# Mutations in a minibinder against an RNA polymerase sigma subunit

The starting design is a helical minibinder of 90 residues that lies against a mostly helical surface of its target, an RNA polymerase sigma subunit from Alphaproteobacteria. All the structures and binding outcomes here are computed, not measured.

Target sequence: MTEQNIRPRSESKDATLLARIGQGDMAAMKILYEAHADAVARFVRPRVRDAAEADDIVHDTMLSVWRGAAGFQGRSSVRSWILTLARNKTVDHIRKQARVTLVEADETRPDDAPDPEAVIGASQDSARLRACLDKLPERQRAAIHLAFYEEMTCAEVAVVENVPEGTIKSRIHHAKQSLMRCLSRGKLK

Starting design: SEEFARAVFEIALVLDVMGDTRSESGLRNAYRAVKYYLENPDNPYYRRAYRRVARLFRRQGLVPEDATAEELLEKVERLMRERGIDPRRF

Structure prediction before any mutation:
Amino acid sequence: MTEQNIRPRSESKDATLLARIGQGDMAAMKILYEAHADAVARFVRPRVRDAAEADDIVHDTMLSVWRGAAGFQGRSSVRSWILTLARNKTVDHIRKQARVTLVEADETRPDDAPDPEAVIGASQDSARLRACLDKLPERQRAAIHLAFYEEMTCAEVAVVENVPEGTIKSRIHHAKQSLMRCLSRGKLK
Amino acid sequence: SEEFARAVFEIALVLDVMGDTRSESGLRNAYRAVKYYLENPDNPYYRRAYRRVARLFRRQGLVPEDATAEELLEKVERLMRERGIDPRRF
Repeated sequence: MTEQNIRPRSESKDATLLARIGQGDMAAMKILYEAHADAVARFVRPRVRDAAEADDIVHDTMLSVWRGAAGFQGRSSVRSWILTLARNKTVDHIRKQARVTLVEADETRPDDAPDPEAVIGASQDSARLRACLDKLPERQRAAIHLAFYEEMTCAEVAVVENVPEGTIKSRIHHAKQSLMRCLSRGKLK
Repeated sequence: SEEFARAVFEIALVLDVMGDTRSESGLRNAYRAVKYYLENPDNPYYRRAYRRVARLFRRQGLVPEDATAEELLEKVERLMRERGIDPRRF
């Protein structure tokens, strides 16, 4: 048995919440929002540079969850369905985006605690990984994000990206090769 | 903190991508990922970090597919000691 074949128990809870949401249960919606809005934000923000617009897309995604809950058929996980909605909203936004002069993205890390573990060298390798990810073509970066950060199977990613599973396997393979080359460059001489 | 836990996970990703089960820094970081998960199994970033290290070690045949986190930690400790690295001093 591989870990790919084991579904998280949270999918059963999410499906129950979604059924309650379909019946108008606002408490269930709050719980589902708290469970998934961060994953939606993690997917949207790298693809939409304006923070306010990215937050609007996250909000609109969760409104679509509310409005569409009664129609959910259970053919995919709730998480895959929500990320599909997020992906569709992001694509629509990019397609409709008028050129807007952007104020610099204002994500500064809060300095809420000096953390001694931040000096273990992990932050340097983490910054290298993020820089290498930013160099990937958009389609590869999206696929690697969903597979690695959101722990989706290639089949689930294929649902979200609306492409054949073989296309996702190819995107992930090429993304991994590019990441290996990029990460190795930090070791030259 | 959440930022620290995220960094631990991202380092585990680097190890997984690079296939690094042999370098001193790789072994130290693998040790941290598994140890932090054992200490905080409900933290989603530590869980993801652990899963990446476990997958890497299973893929390389260093632990069996059904190895527990404790068995994985023992294996990492053994590899560290073989290289003269004190696991308690990380």

Binder helix 1 supplies most of the interface. Its A7 and I11 rest against target A122, while F9, L13, V14, V17 and M18 cover a hydrophobic patch made of target L129, F148, Y149, L179, M180 and L183. Binder E10 hydrogen-bonds to target S126 and Y149 and forms a salt bridge with R130. From helix 3, binder R48 and R51 pair with target E151, and binder R52 reaches target A147 and F148.

Each trial makes one mutation in the reference, meaning the best design so far, which at first is the starting design.

## Trial 1: R to F at position 48

Binder R48, on helix 3, forms a salt bridge with the target loop residue E151 and lies near the like charge of target R42. With phenylalanine in its place, the binder is predicted to hold the target more loosely, so the mutation is dropped.

The variant cannot be placed reliably on the target, leaving no new contacts to read. Losing the salt bridge is a plausible cost.

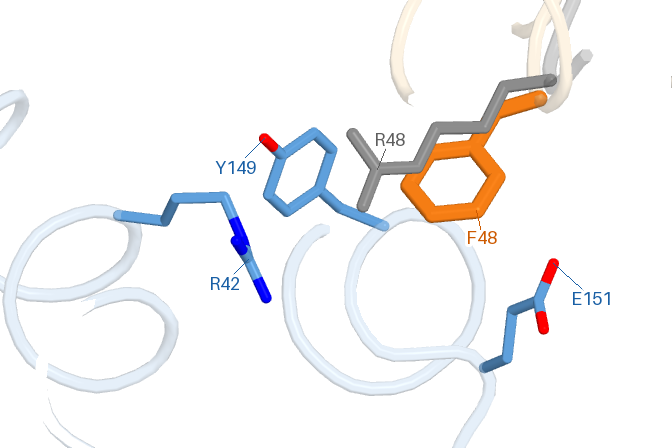
R to F at position 48, with the old side chain in gray, the new one in orange, and target R42, Y149 and E151 in blue. In every panel, a dashed line is a polar contact in that particular model; only those that persist from model to model count as bonds in the text.

## Trial 2: F to W at position 9

Binder F9, on helix 1, leans against target Y149. Carrying tryptophan here, the modelled complex appears less stable than the reference, and F9 stays.

Again the binder's position is too uncertain to interpret. The larger indole ring may fit poorly beside target Y149, but that is a guess from its size.

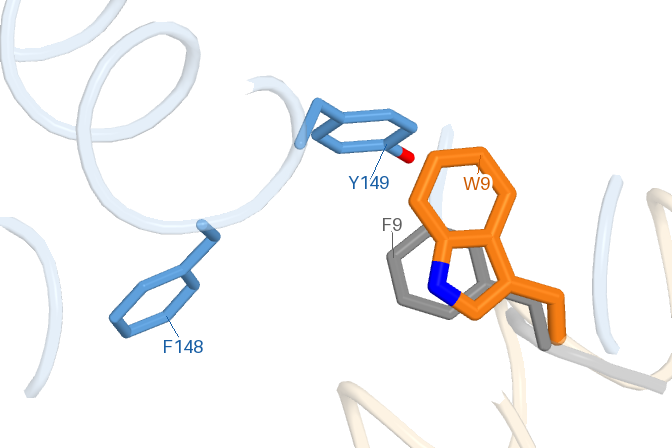
F to W at position 9, beside target F148 and Y149.

## Trial 3: R to L at position 52

Binder R52, on helix 3, hydrogen-bonds to the backbone of target A147 and lies against F148. Leucine is predicted to make the binder more potent at binding the target, and this variant becomes the reference.

L52 gives up the hydrogen bond but keeps the contact with target F148, and the binder shifts. Binder F9 now reaches F148 too, and binder D16 forms a salt bridge with target K176, although binder R59 also approaches that positive charge. Binder I11 loses target D125, and binder L13 loses target Y149. A compact nonpolar side chain probably suits the F148 ring, though the benefit may also come from the reseating.

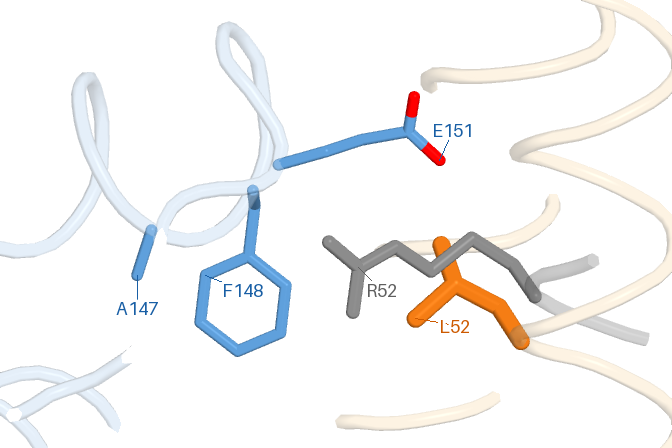
R to L at position 52, with target A147, F148 and E151.

## Trial 4: A to Q at position 7

Binder A7, on helix 1, only grazes target S126 in the reference. Changing it to glutamine makes the design bind better in the prediction, so Q7 is carried forward with L52.

The longer side chain lies against target S123 and S126, and binder E3 gains a salt bridge with target R130. Glutamine likely fills space that alanine leaves open, and its polar end is compatible with the serines.

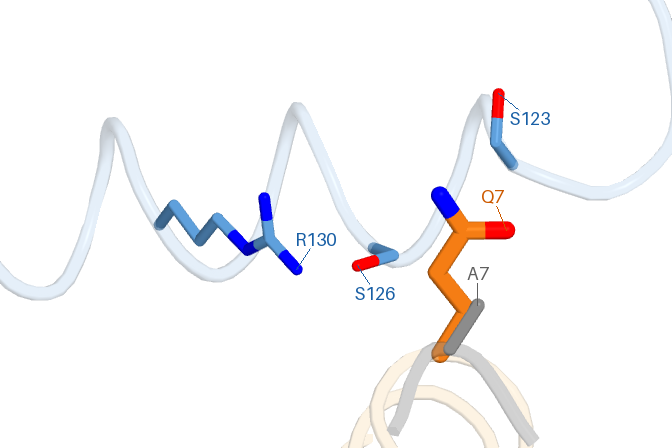
A to Q at position 7, with target S123, S126 and R130.

## Trial 5: R to L at position 32

Binder R32 sits on helix 2 and makes no lasting contact with the target. The computed consequence of leucine for complex formation is a gain, and L32 joins Q7 and L52 in the reference.

L32 has no persistent target partner either, but its neighbors engage: binder R28 forms a salt bridge with target D125, and binder N29 hydrogen-bonds to the same aspartate. The effect seems indirect, perhaps through a change in how helix 2 settles beside the target.

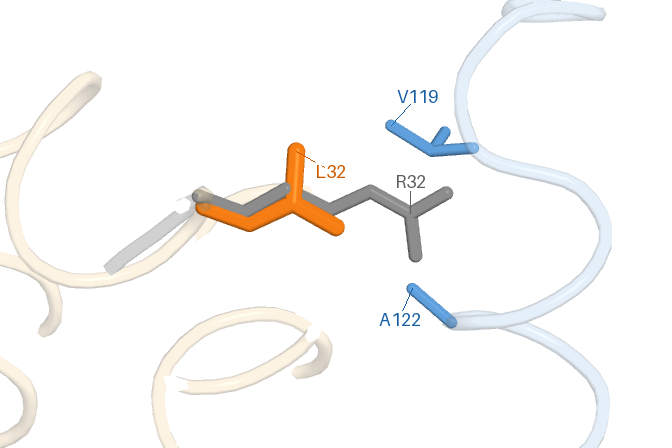
R to L at position 32, with the old binder overlaid on the new pose and target V119 and A122 drawn.

## Trial 6: R to L at position 48

In this reference, binder R48 pairs with target E151, hydrogen-bonds to the backbone of Y149 and remains close to R42. When the leucine variant is set against it, the predicted binding advantage goes to the reference, which is retained.

L48 still touches target E151 but can form neither polar interaction. Elsewhere, binder F4 meets target A118, and binder R55 is no longer near the like charge of target K176. These changes apparently do not repay the loss of arginine's polar contacts.

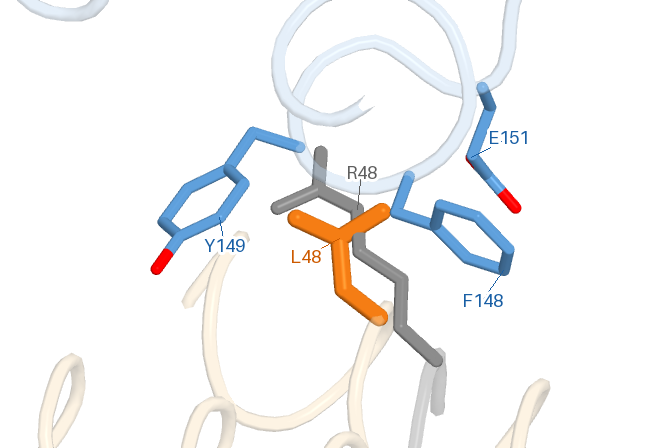
R to L at position 48, with target F148, Y149 and E151.

## Trial 7: L to E at position 13

Binder L13, on helix 1, nestles against target L129 and F148. With glutamate here, the binder is predicted to hold the target far more loosely, so leucine stays.

E13 touches the same residues, while binder E10 loses its packing against target Y149. The likely problem is a carboxylate in a hydrophobic site, where it must shed water without gaining a compensating partner.

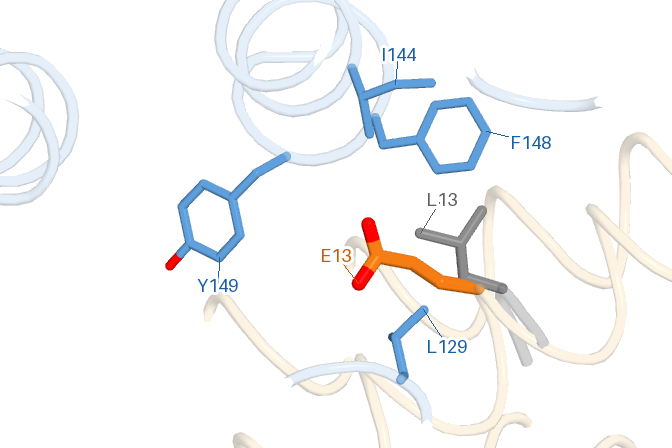
L to E at position 13, among target L129, I144, F148 and Y149.

## Trial 8: R to K at position 58

Binder R58, on helix 3, has no consistent contact with the target. Carrying lysine instead, the modelled complex appears about as stable as the reference, which remains unchanged.

K58 does not engage the target either. A swap that preserves charge outside the contact surface presumably leaves the interface much as it is.

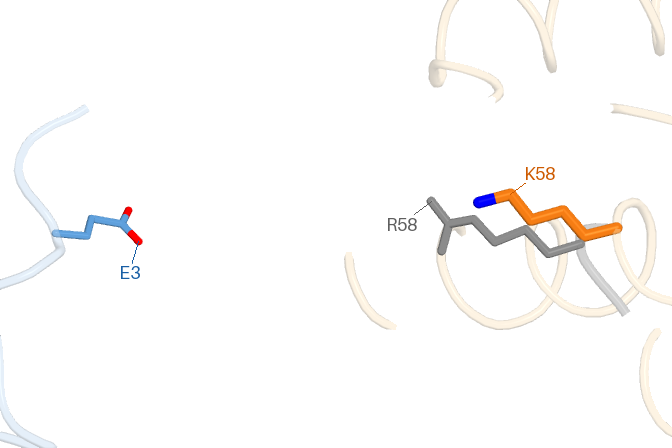
R to K at position 58, shown with the target's E3.

## Trial 9: R to I at position 48

Isoleucine now replaces binder R48, the partner of target E151 and the Y149 backbone. The prediction is a binder less potent at binding the target than the reference, so R48 is kept.

Like leucine, I48 rests against target E151 without a salt bridge or hydrogen bond. Phenylalanine, leucine and isoleucine differ in shape yet all fall short, which suggests that arginine's polar interactions outweigh any repulsion from target R42.

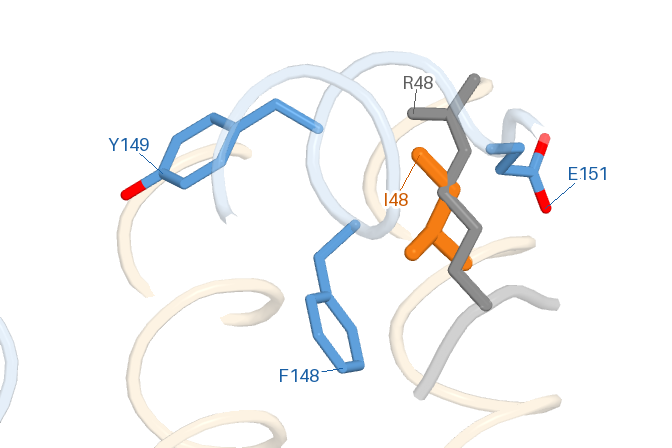
R to I at position 48, with target F148, Y149 and E151.

## Trial 10: L to Y at position 13

Tyrosine takes the place of binder L13 against target L129 and F148. This makes the design bind far worse in the prediction, and the mutation is discarded.

Y13 keeps those neighbors and also reaches target L179. However, binder D16 loses its salt bridge with target K176, binder L52 leaves target F148, and binder R48 moves away from target R42. The bulky ring with its polar hydroxyl probably disturbs the surrounding fit. Taken with glutamate, it points to a site that needs both modest size and nonpolar character.

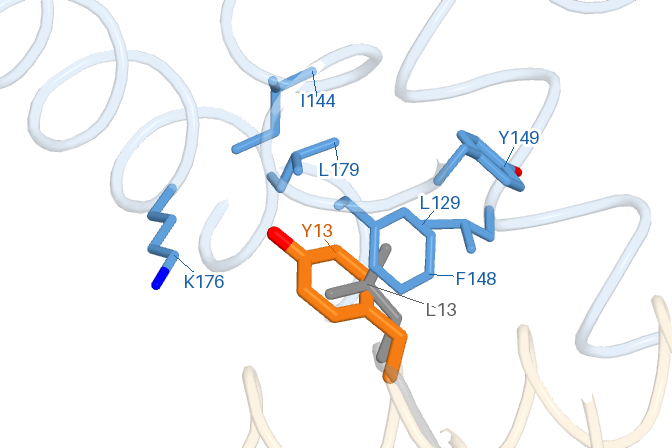
L to Y at position 13, among target L129, I144, F148, Y149, K176 and L179.

## Trial 11: V to W at position 17

Binder V17, on helix 1, contacts L179, M180 and L183 along a target helix. For complex formation, the computed consequence of tryptophan is a loss, and valine remains.

W17 keeps target L179 but otherwise meets I144, F148 and K176, and the binder shifts. Packing is lost between binder F9 and target F148, binder E10 and target S126, and binder L13 and target L129. The indole seems to find room at the expense of the rest of helix 1.

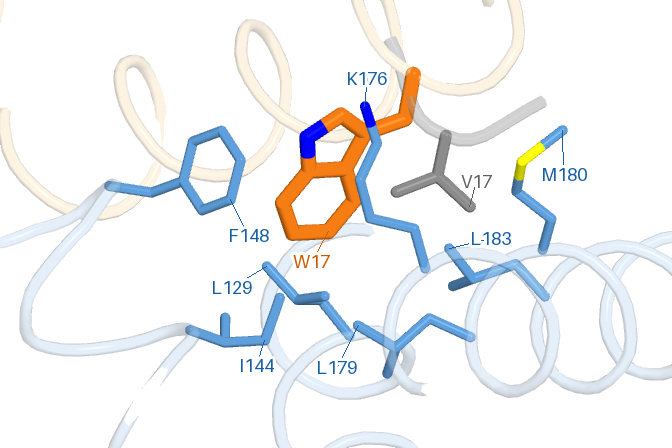
V to W at position 17, with target L129, I144, F148, K176, L179, M180 and L183.

## Trial 12: L to W at position 52

Binder L52 rests on target F148. Between a tryptophan variant and the reference, the predicted binding advantage lies with the reference, so L52 stays.

W52 still contacts F148, while binder F4 picks up target P114 and binder M18 picks up target L188. These contacts do not explain the result. Leucine may simply fit here more comfortably than the larger arginine or tryptophan.

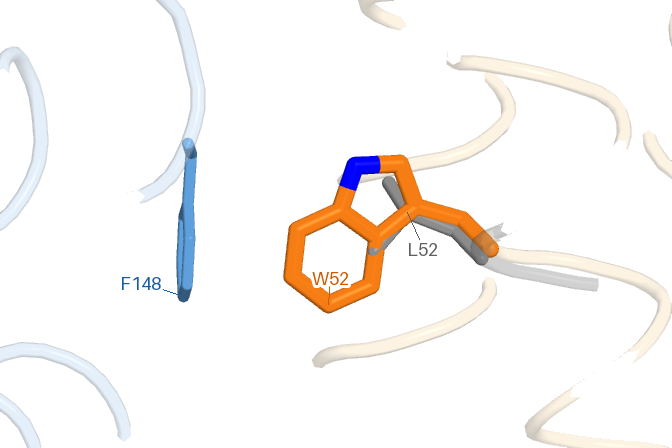
L to W at position 52, beside target F148.

## Trial 13: M to R at position 18

Binder M18, on helix 1, lies across target M180, L183 and S184. With arginine substituted, the binder is expected to hold the target more loosely, and methionine is retained.

R18 leaves those residues and touches target L188 instead. Its charged end probably avoids the largely nonpolar surface that methionine covers.

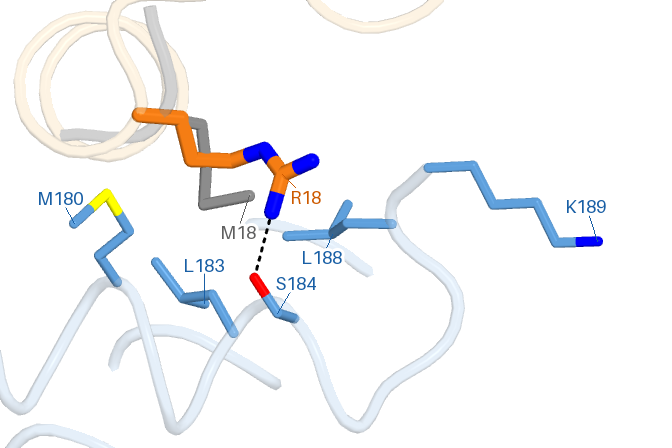
M to R at position 18, with target M180, L183, S184, L188 and K189.

## Trial 14: R to P at position 6

Binder R6, early in helix 1, sits near the like charge of target R130. Carrying proline, the modelled complex appears less stable than the reference, so R6 stays.

P6 makes no sustained target contact, and binder R48 gains packing against target Y149. Proline removes the possible repulsion, but it lacks a backbone amide hydrogen and may distort the main binding helix. The result therefore need not mean that arginine itself is useful here.

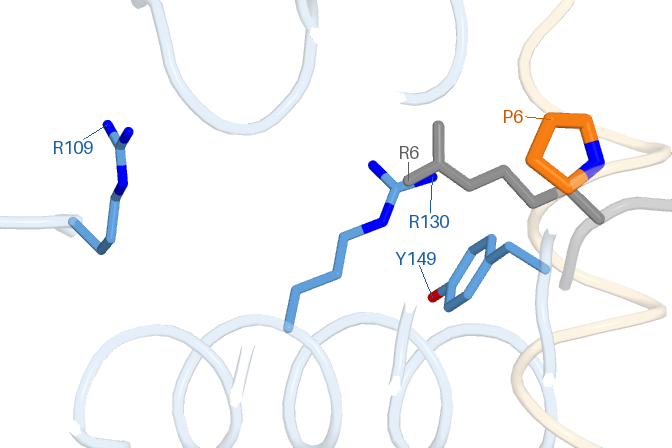
R to P at position 6, with target R109, R130 and Y149.

## Trial 15: F to W at position 9

This mutation is now made in a reference where binder F9 touches both target F148 and Y149. Tryptophan is predicted to leave the binder far less potent at binding the target, and F9 is kept.

W9 holds target F148 but loses Y149. Binder E10 also stops packing against Y149, and binder L52 loses F148, although binder L32 gains target A118 and binder R89 forms a salt bridge with target E117. The larger ring likely disrupts the close fit around the target's aromatic pair, consistent with its outcome in the starting design.

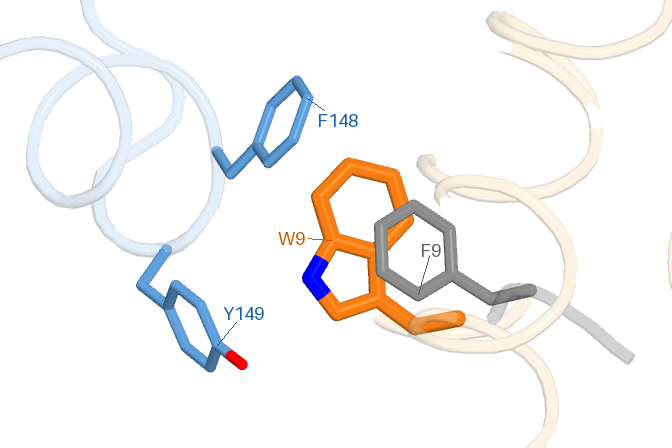
F to W at position 9, with target F148 and Y149.

## The final design and what the target wants

The best design overall carries A to Q at position 7, R to L at position 32 and R to L at position 52. It is predicted to bind far better than the start, and its interface is modelled with confidence.

Final design: SEEFARQVFEIALVLDVMGDTRSESGLRNAYLAVKYYLENPDNPYYRRAYRLVARLFRRQGLVPEDATAEELLEKVERLMRERGIDPRRF

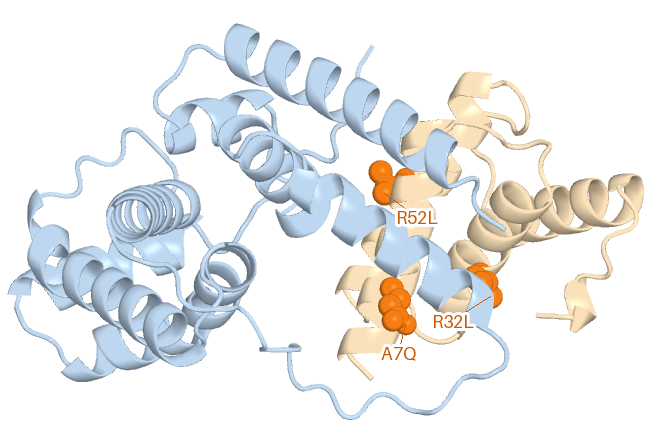
The whole final complex, with the target in pale blue, the binder in pale orange and the side chains that differ from the start as orange spheres.

The predictions favor an unbroken helix 1 that presents closely fitting nonpolar side chains to the target's hydrophobic patch. That means phenylalanine at binder position 9 against target F148 and Y149, leucine at 13 against L129 and F148, and valine at 17 and methionine at 18 against the helix bearing M180 and L183. From helix 3, leucine at 52 adds to the cover over target F148.

Around this core, they favor polar partners: glutamine at binder position 7 beside target S123 and S126, and arginine at 48 beside target E151. Leucine at 32 appears to help indirectly. The final model also pairs binder E3 and E10 with target R130, binder D16 with target K176, binder R28 and N29 with target D125, and binder R51 with target E151, although no trial mutates those positions.

The predictions disfavor larger aromatic rings at binder positions 9, 13, 17 and 52, glutamate at 13, arginine at 18, nonpolar replacements at 48 and proline at 6. On this surface, they favor a side chain that matches its site in size and polarity over one that merely reaches farther.